The target is Nitrilase/cyanide hydratase and apolipoprotein N-acyltransferase, possibly just one domain of it.

Target sequence: MKSDLSERGETFREFWTERHLATLTTVRPDGTPHVVAVGVTVDFATGIARVITFRSSKKARMIKEAGEKGIPVAACQIDGPRWSTLEGRAVLREDPESVRDAENRYAARYRQPKPNPERVVIEITVTRVLGNA

Starting nanobody, numbered sequentially along the chain: QVKLEESGGGSVQAGGSLRLSCAASGHTSNILAMGWFRQVPGKEREGVARIVTDSGGTWYADSVRDRFTISQDNAKNTVYLQMNSLKLEDTAIYYCTLELELNGNPFLYRKVWGQGTQVTVSS

Predicted complex (target, then binder):
């Protein structure tokens, strides 16, 4: 259950803390890929990665429809020759406390997000890490 | 153009404290974050601390957590690194860094580096 992200080296933690563009990949019900740019925050002790988005987005709707089972997803960061992918299962969180927590984490990595009552959180339980970072 | 000027480096005995300052001047309206890296000769530069300017969110390397504190004075475009309980292994050249937003896109940025300031910790 718990990820081993806390045992990875400082280079890995630095890469996922510095400001970097990431992709989030999901698979549509018809088997085709869905890939969009996202901000990602990682809690290394718990192995949870978080993506804030809007309730109406395609990625949020697909994950909501899967309910508590969630869907497999991958988040990938690339910076020149460095890259890292977090694979896991995503569920959607809509409760205000989860949204506020994710917004605070996003602010610490990127910038203060604008207030938005339609914001929701994709929570990814990380099960596998790929990459050379 | 943006320029960074570091100050506050020097020599101190182990267990002591130093405070580094870094002032940004010039075109500073697009600063997203400021921070510090350090380099021991013969090793790669490593991140030390970072602060996101609008939220105040901070990050610290594990080796300095609980001993160093990053802070900012946004009116002066200045970042500080308070270094307490200094150890021999903290000896390094400390570089101020700054992240500038490009083209109005917060996911595109350029990193600017200061000239570096020497910190030497002796027993």
């Amino acid at each position: 259950m718990k990820s081993d992200l806390s045992e990875r080296g400082e280079t890995f933690r630095e890469f996922w803390t510095e400001r970097h563009l990431a992709t989030l990949t999901t698979v549509r019900p018809d088997g085709t890929p869905h890939v969009v740019a996202v901000g990602v925050t990682v809690d290394f002790a718990t192995g949870i990665a978080r993506v804030i988005t809007f309730r109406s987005s395609k990625k949020a709707r697909m994950i909501k429809e899967a309910g508590e089972k969630g869907i497999p997803v991958a988040a990938c960061q690339i910076d020149g020759p460095r890259w890292s992918t977090l694979e896991g299962r995503a569920v959607l969180r809509e409760d205000p406390e989860s949204v506020r927590d994710a917004e605070n984490r996003y602010a610490a990595r990127y910038r203060q997000p604008k207030p938005n009552p339609e914001r929701v959180v994709i929570e990814i339980t990380v099960t596998r890490v790929l990459g050379n970072a | 153009q943006v320029k960074l000027e570091e100050s506050g480096g020097g020599s101190v005995q182990a267990g002591g404290s130093l405070r580094l300052s870094c002032a940004a001047s010039g075109h500073t309206s697009n600063i997203l974050a400021m921070g510090w890296f350090r380099q021991v000769p013969g090793k790669e530069r490593e991140g030390v601390a970072r602060i996101v300017t609008d939220s105040g969110g901070t990050w610290y390397a594990d080796s300095v957590r609980d001993r160093f504190t990053i802070s900012q004075d946004n009116a002066k475009n200045t970042v500080y690194l308070q270094m307490n309980s200094l150890k021999l292994e903290d000896t390094a050249i400390y570089y101020c860094t700054l992240e500038l937003e490009l083209n109005g896109n917060p996911f595109l940025y350029r990193k600017v580096w200061g000239q570096g300031t020497q910190v030497t910790v002796s027993s």

All structures and binding effects here are computed predictions, and none has been measured.

## Candidate 1: R50H

R50H is expected to weaken the complex relative to the starting design. The binder's R50, in CDR2, hydrogen bonds to the backbone of target R109, though it also sits near the like charge of target R19. With histidine, no reliable binding mode emerges. The shorter side chain may give up that bond without compensation in this setting, and the starting design stays.

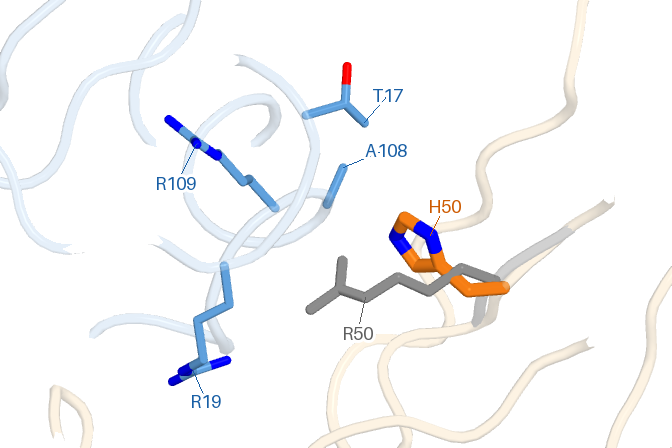
R50H overlaid on the earlier pose near target R19 and R109, with the old side chain gray, the new one orange and target residues blue. Each close-up shows one of several predicted models, with close polar atoms joined by dashes; a bond that most other predictions lack is treated as absent in the text.

## Candidate 2: L32V and Y109F

Computed for L32V with Y109F: tighter binding. In CDR1, L32 rests against target R19, whereas valine only grazes R19, Y110 and R111. In CDR3, Y109 packs against target R19 and hydrogen bonds to its backbone. Phenylalanine loses the bond but keeps the packing and adds target L21, a natural partner for a nonpolar ring.

Elsewhere, binder E101 gains a salt bridge to target R19, binder D62 meets target E10, and binder F107 leaves target Y110. Neither replacement can be credited alone, and both carry forward.

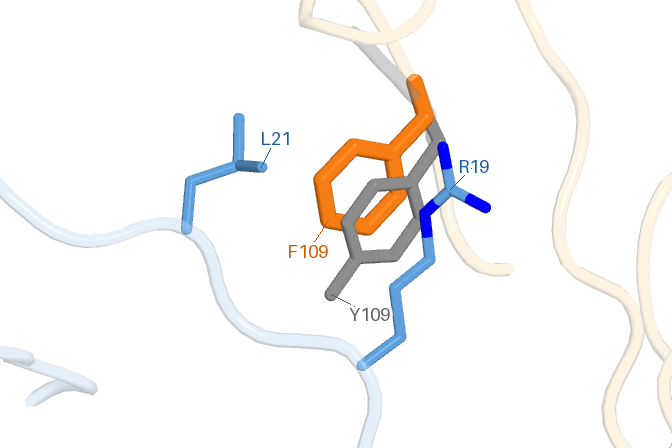
Y109F beside target R19 and L21, with the old binder overlaid on the new pose.

## Candidate 3: G57N and F107M

The predicted effect of G57N with F107M, judged against the best design so far, is a large reduction in binding. G57 in CDR2 just brushes target A108, while F107 in CDR3 covers target L21, A37 and V38. The variant has no dependable pose. Asparagine could crowd the glycine's spot, or flexible methionine could fit that hydrophobic patch poorly. Both are dropped.

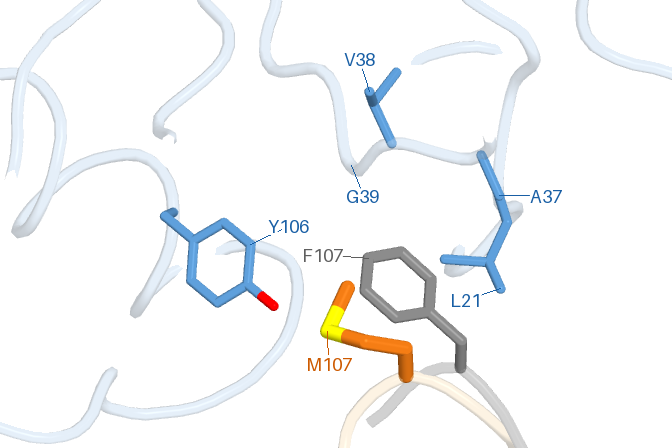
F107M overlaid on the earlier pose near target L21, A37 and V38.

## Candidate 4: F109P

Consider F109P. Relative to the best design so far, predicted affinity is lowered. The binder's F109 lies against target R19 and L21, and with proline the placement of the binder becomes uncertain. Proline probably cannot cover the same surface and may also bend CDR3, so F109 stays.

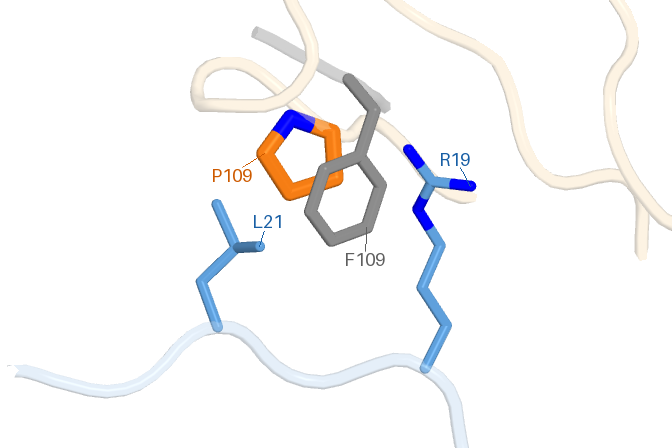
F109P overlaid on the earlier pose beside target R19 and L21.

## Candidate 5: E99L and F107Y

E99L with F107Y is expected to weaken the complex greatly. Leucine removes a CDR3 acid lying against the positive target R19, and tyrosine brings a hydroxyl to the nonpolar patch of target L21, A37 and V38. Either could explain why no convincing complex forms, and neither is kept.

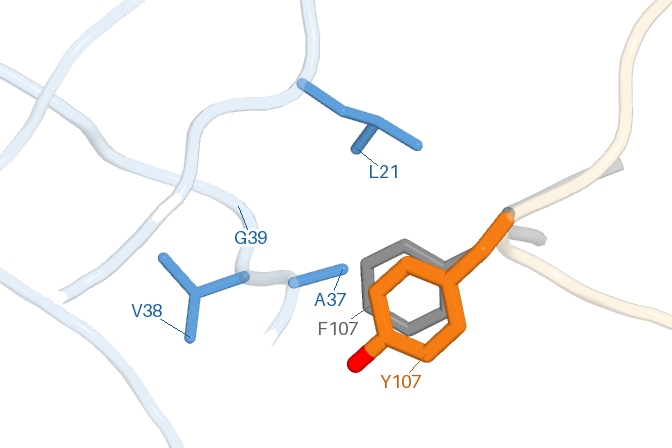
F107Y beside target L21, A37, V38 and G39.

## Candidate 6: F107V

Computed for F107V: much weaker binding. The ring's contacts with target L21, A37 and V38 give way to an unresolved pose. Valine is hydrophobic too, so the likely problem is its short reach or its branching next to the backbone. F107 stays.

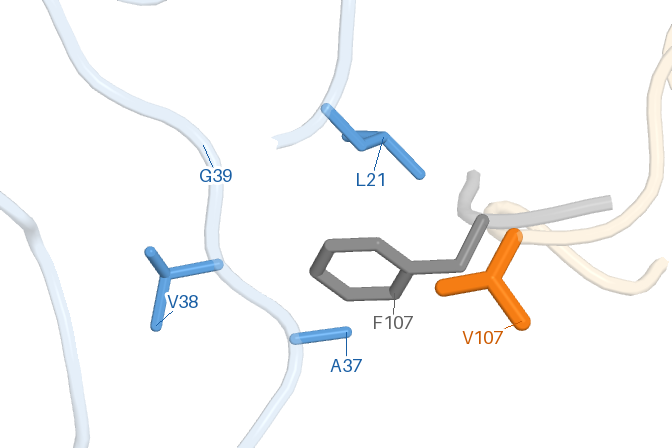
F107V near target L21, A37, V38 and G39.

## Candidate 7: D54Q and F109L

The modelled effect of D54Q with F109L on binding is a steep reduction. D54 in CDR2 sits against target R111 and Q112 and hydrogen bonds to the Q112 backbone. Glutamine is longer and lacks the negative charge that suits a neighboring arginine, while leucine removes the ring facing target R19 and L21. The binder finds no clear position, the blame cannot be divided, and both are discarded.

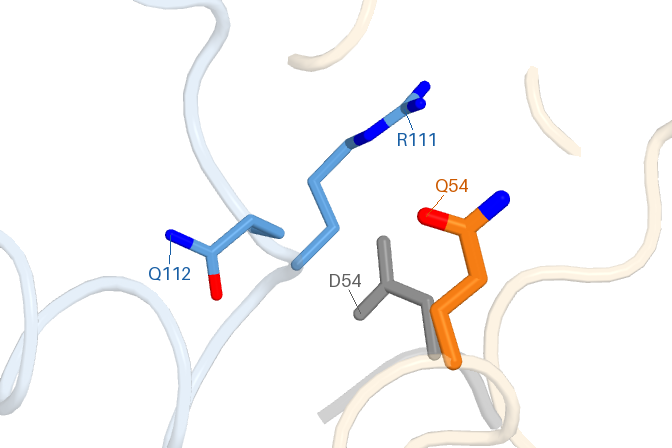
D54Q overlaid on the earlier pose beside target R111 and Q112.

## Candidate 8: R50F and F107I

Consider R50F with F107I. Predicted affinity falls far below that of the best design so far. Phenylalanine cannot make the arginine's hydrogen bond to the target R109 backbone. Isoleucine, branched like valine, may sit badly on target L21, A37 and V38. With no trustworthy pose to separate these possibilities, the pair is set aside.

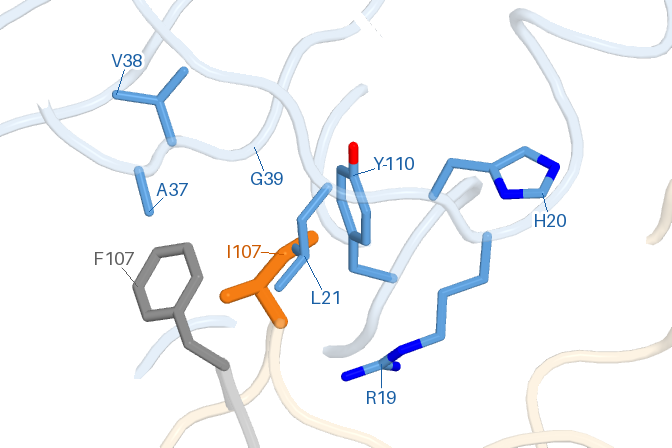
F107I overlaid on the earlier pose near target L21, A37, V38 and Y110.

## Candidate 9: F107L

F107L is expected to leave the complex about as strong as before. Leucine keeps the contacts with target L21 and A37 and gives up V38. An aromatic ring therefore seems optional here. Leucine branches farther from the backbone than valine, which may let it fill the patch more as phenylalanine does. With no clear gain, F107 remains.

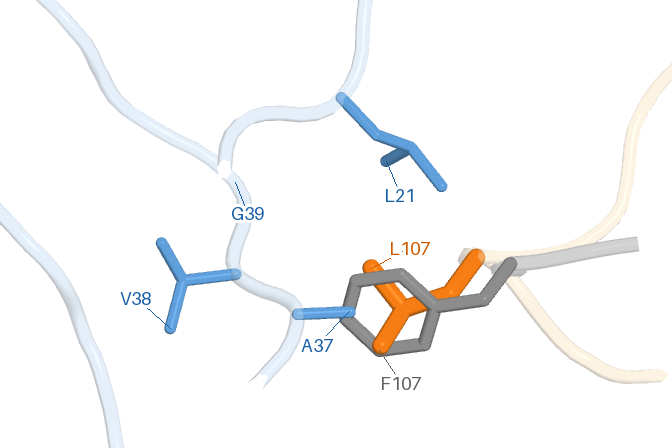
F107L beside target L21, A37, V38 and G39.

## Candidate 10: V52Q and D54S

Computed for V52Q with D54S: far weaker binding. V52 in CDR2 lightly touches the target stretch from A107 to R111, where a longer, polar glutamine may not fit. Serine takes away the acid beside target R111 and may miss the Q112 backbone. The model cannot settle on a complex, and neither replacement continues.

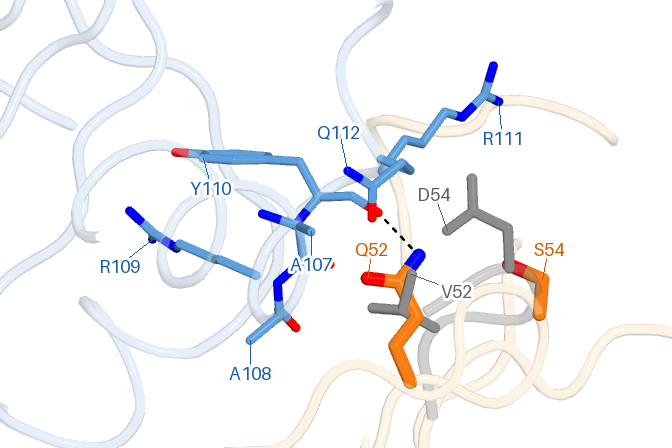
V52Q and D54S along target A107 through Q112.

## Candidate 11: G57R

The predicted effect of G57R on binding is a large reduction. Glycine only skims target A108, yet with arginine the binder has no well-defined pose. So slight a contact does not explain the result. Perhaps space is tight, or CDR2 needs glycine's backbone freedom. G57 stays.

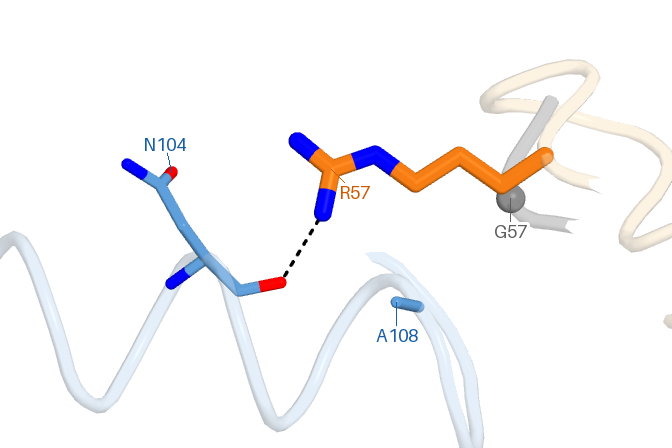
G57R near target N104 and A108.

## Candidate 12: W59F

Consider W59F. Relative to the best design so far, predicted affinity is raised. Both rings at this CDR2 position pack against E14 and T17 on a target helix, so the contacts do not reveal why. The smaller ring may simply seat more comfortably. W59F joins L32V and Y109F.

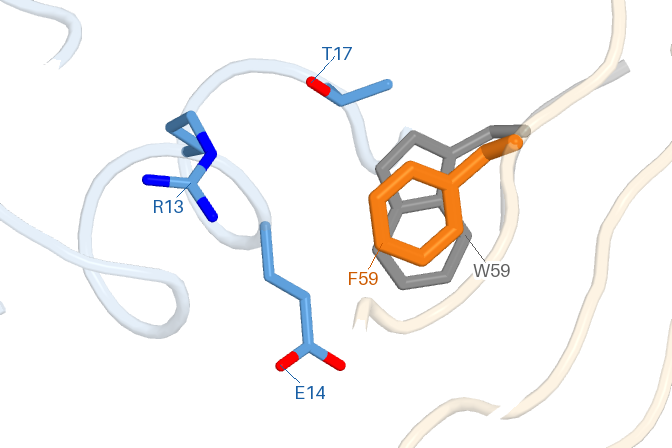
W59F beside target R13, E14 and T17.

## Candidate 13: D54P and G57T

D54P with G57T is expected to weaken the complex severely. Proline removes the acid that lies against target R111 and bonds to the Q112 backbone, and threonine adds bulk near target A108. Both also restrict the CDR2 backbone, which could be why no credible pose appears. Neither is retained.

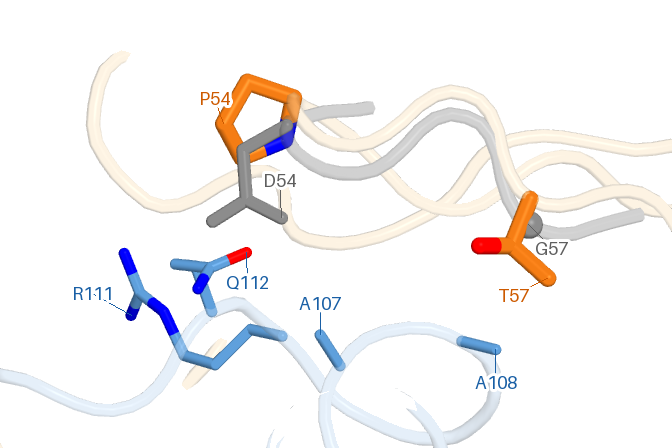
D54P and G57T overlaid on the earlier pose near target A107, A108, R111 and Q112.

## Candidate 14: E99K

Computed for E99K: much weaker binding. The binder's E99 now makes only glancing contact with target R19, but charges act over a distance. Lysine probably turns attraction into repulsion, and the binder's placement is left in doubt. E99 stays.

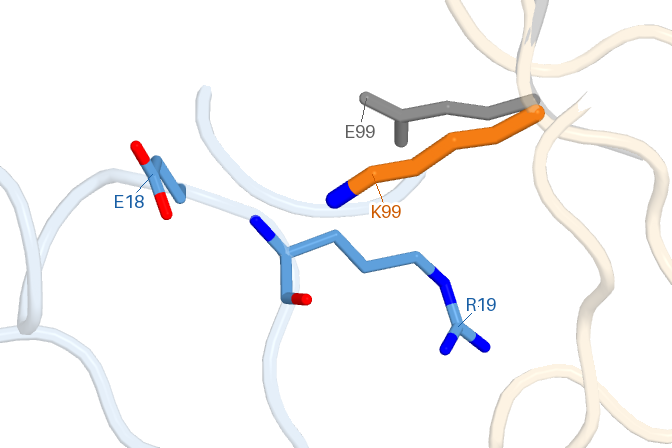
E99K overlaid on the earlier pose near target E18 and R19.

## Candidate 15: R50P

The modelled effect of R50P on binding is a sharp reduction. Proline cannot supply the arginine's hydrogen bond to the target R109 backbone, and no reliable complex emerges. It may also distort the strand leading into the CDR2 loop. The replacement is dropped.

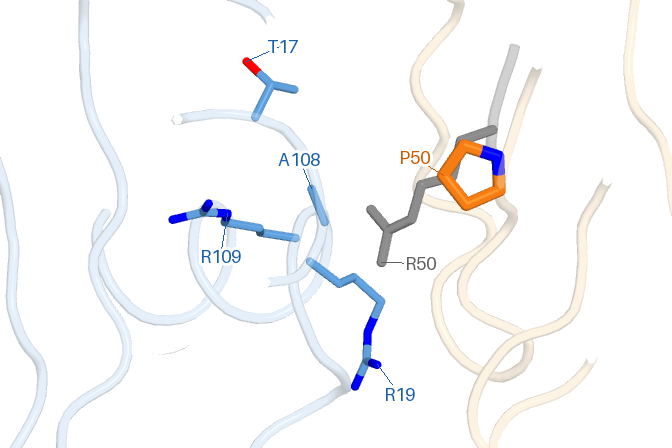
R50P near target T17, R19, A108 and R109.

## Candidate 16: R50H

Consider R50H again, now alongside L32V, W59F and Y109F. Relative to the best design so far, predicted affinity is raised. Histidine trades the bond to the target R109 backbone for packing against target E18 and R19. Binder A33 also meets target R19, and binder V52 settles against target Y110 and R111. Meanwhile, binder E101 loses its packing and salt bridge with target R19, and binder D62 loses a backbone hydrogen bond to target E10.

The same replacement was unfavorable in candidate 1, so its value depends on the rest of the binder. The intervening changes may let the compact ring nestle in, though which of them matters is unknown. R50H carries forward.

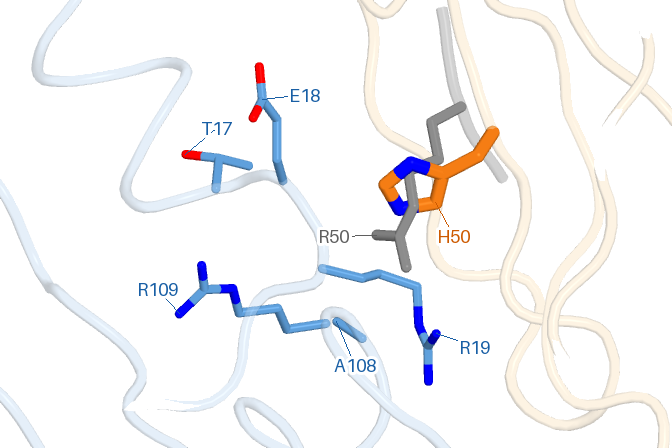
R50H beside target T17, E18, R19 and R109.

## Candidate 17: S55R

S55R is expected to weaken the complex greatly. S55 in CDR2 tucks against target A107 and hydrogen bonds to its backbone, while the arginine variant has no clear binding mode. A long, charged side chain is probably ill suited to such a close approach. S55 stays.

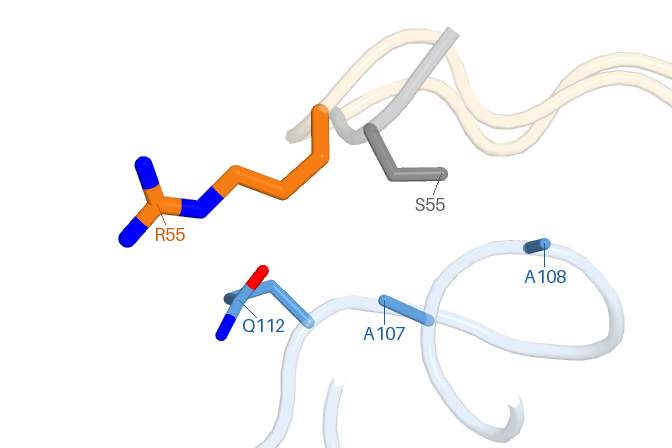
S55R near target A107, A108 and Q112.

## What this target wants

The best design overall is candidate 16, carrying L32V, R50H, W59F and Y109F. It is predicted to bind far better than the start, with a confidently modelled interface.

Final sequence: QVKLEESGGGSVQAGGSLRLSCAASGHTSNIVAMGWFRQVPGKEREGVAHIVTDSGGTFYADSVRDRFTISQDNAKNTVYLQMNSLKLEDTAIYYCTLELELNGNPFLFRKVWGQGTQVTVSS

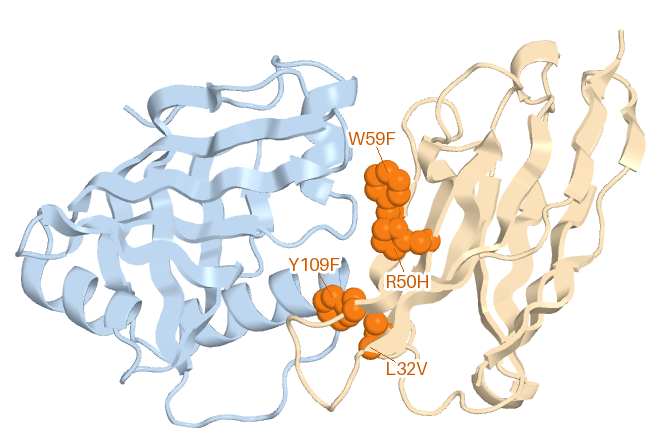
The final complex, with the target pale blue, the binder pale orange and the side chains that differ from the start as orange spheres.

The predictions favor nonpolar CDR3 side chains on the target's L21, A37 and V38 patch. Binder position 107 takes phenylalanine or leucine, and F109 adds cover on L21. They also favor acids facing the target's arginines: binder E99 pairs with R19, D54 and E101 with R111, and D62 with R13, although D62 also lies near the like charges of target E10 and E14.

In CDR2, they favor small residues along target A107 to Q112, namely binder V52, S55 and G57. Phenylalanine is preferred to tryptophan at 59, against the target helix, and histidine suits position 50 once the other replacements are present.

They disfavor arginine at binder positions 55 and 57, lysine at 99, valine at 107, and proline at 50 or 109. Every candidate that replaces D54 also fares badly in the predictions, though always with a second replacement alongside.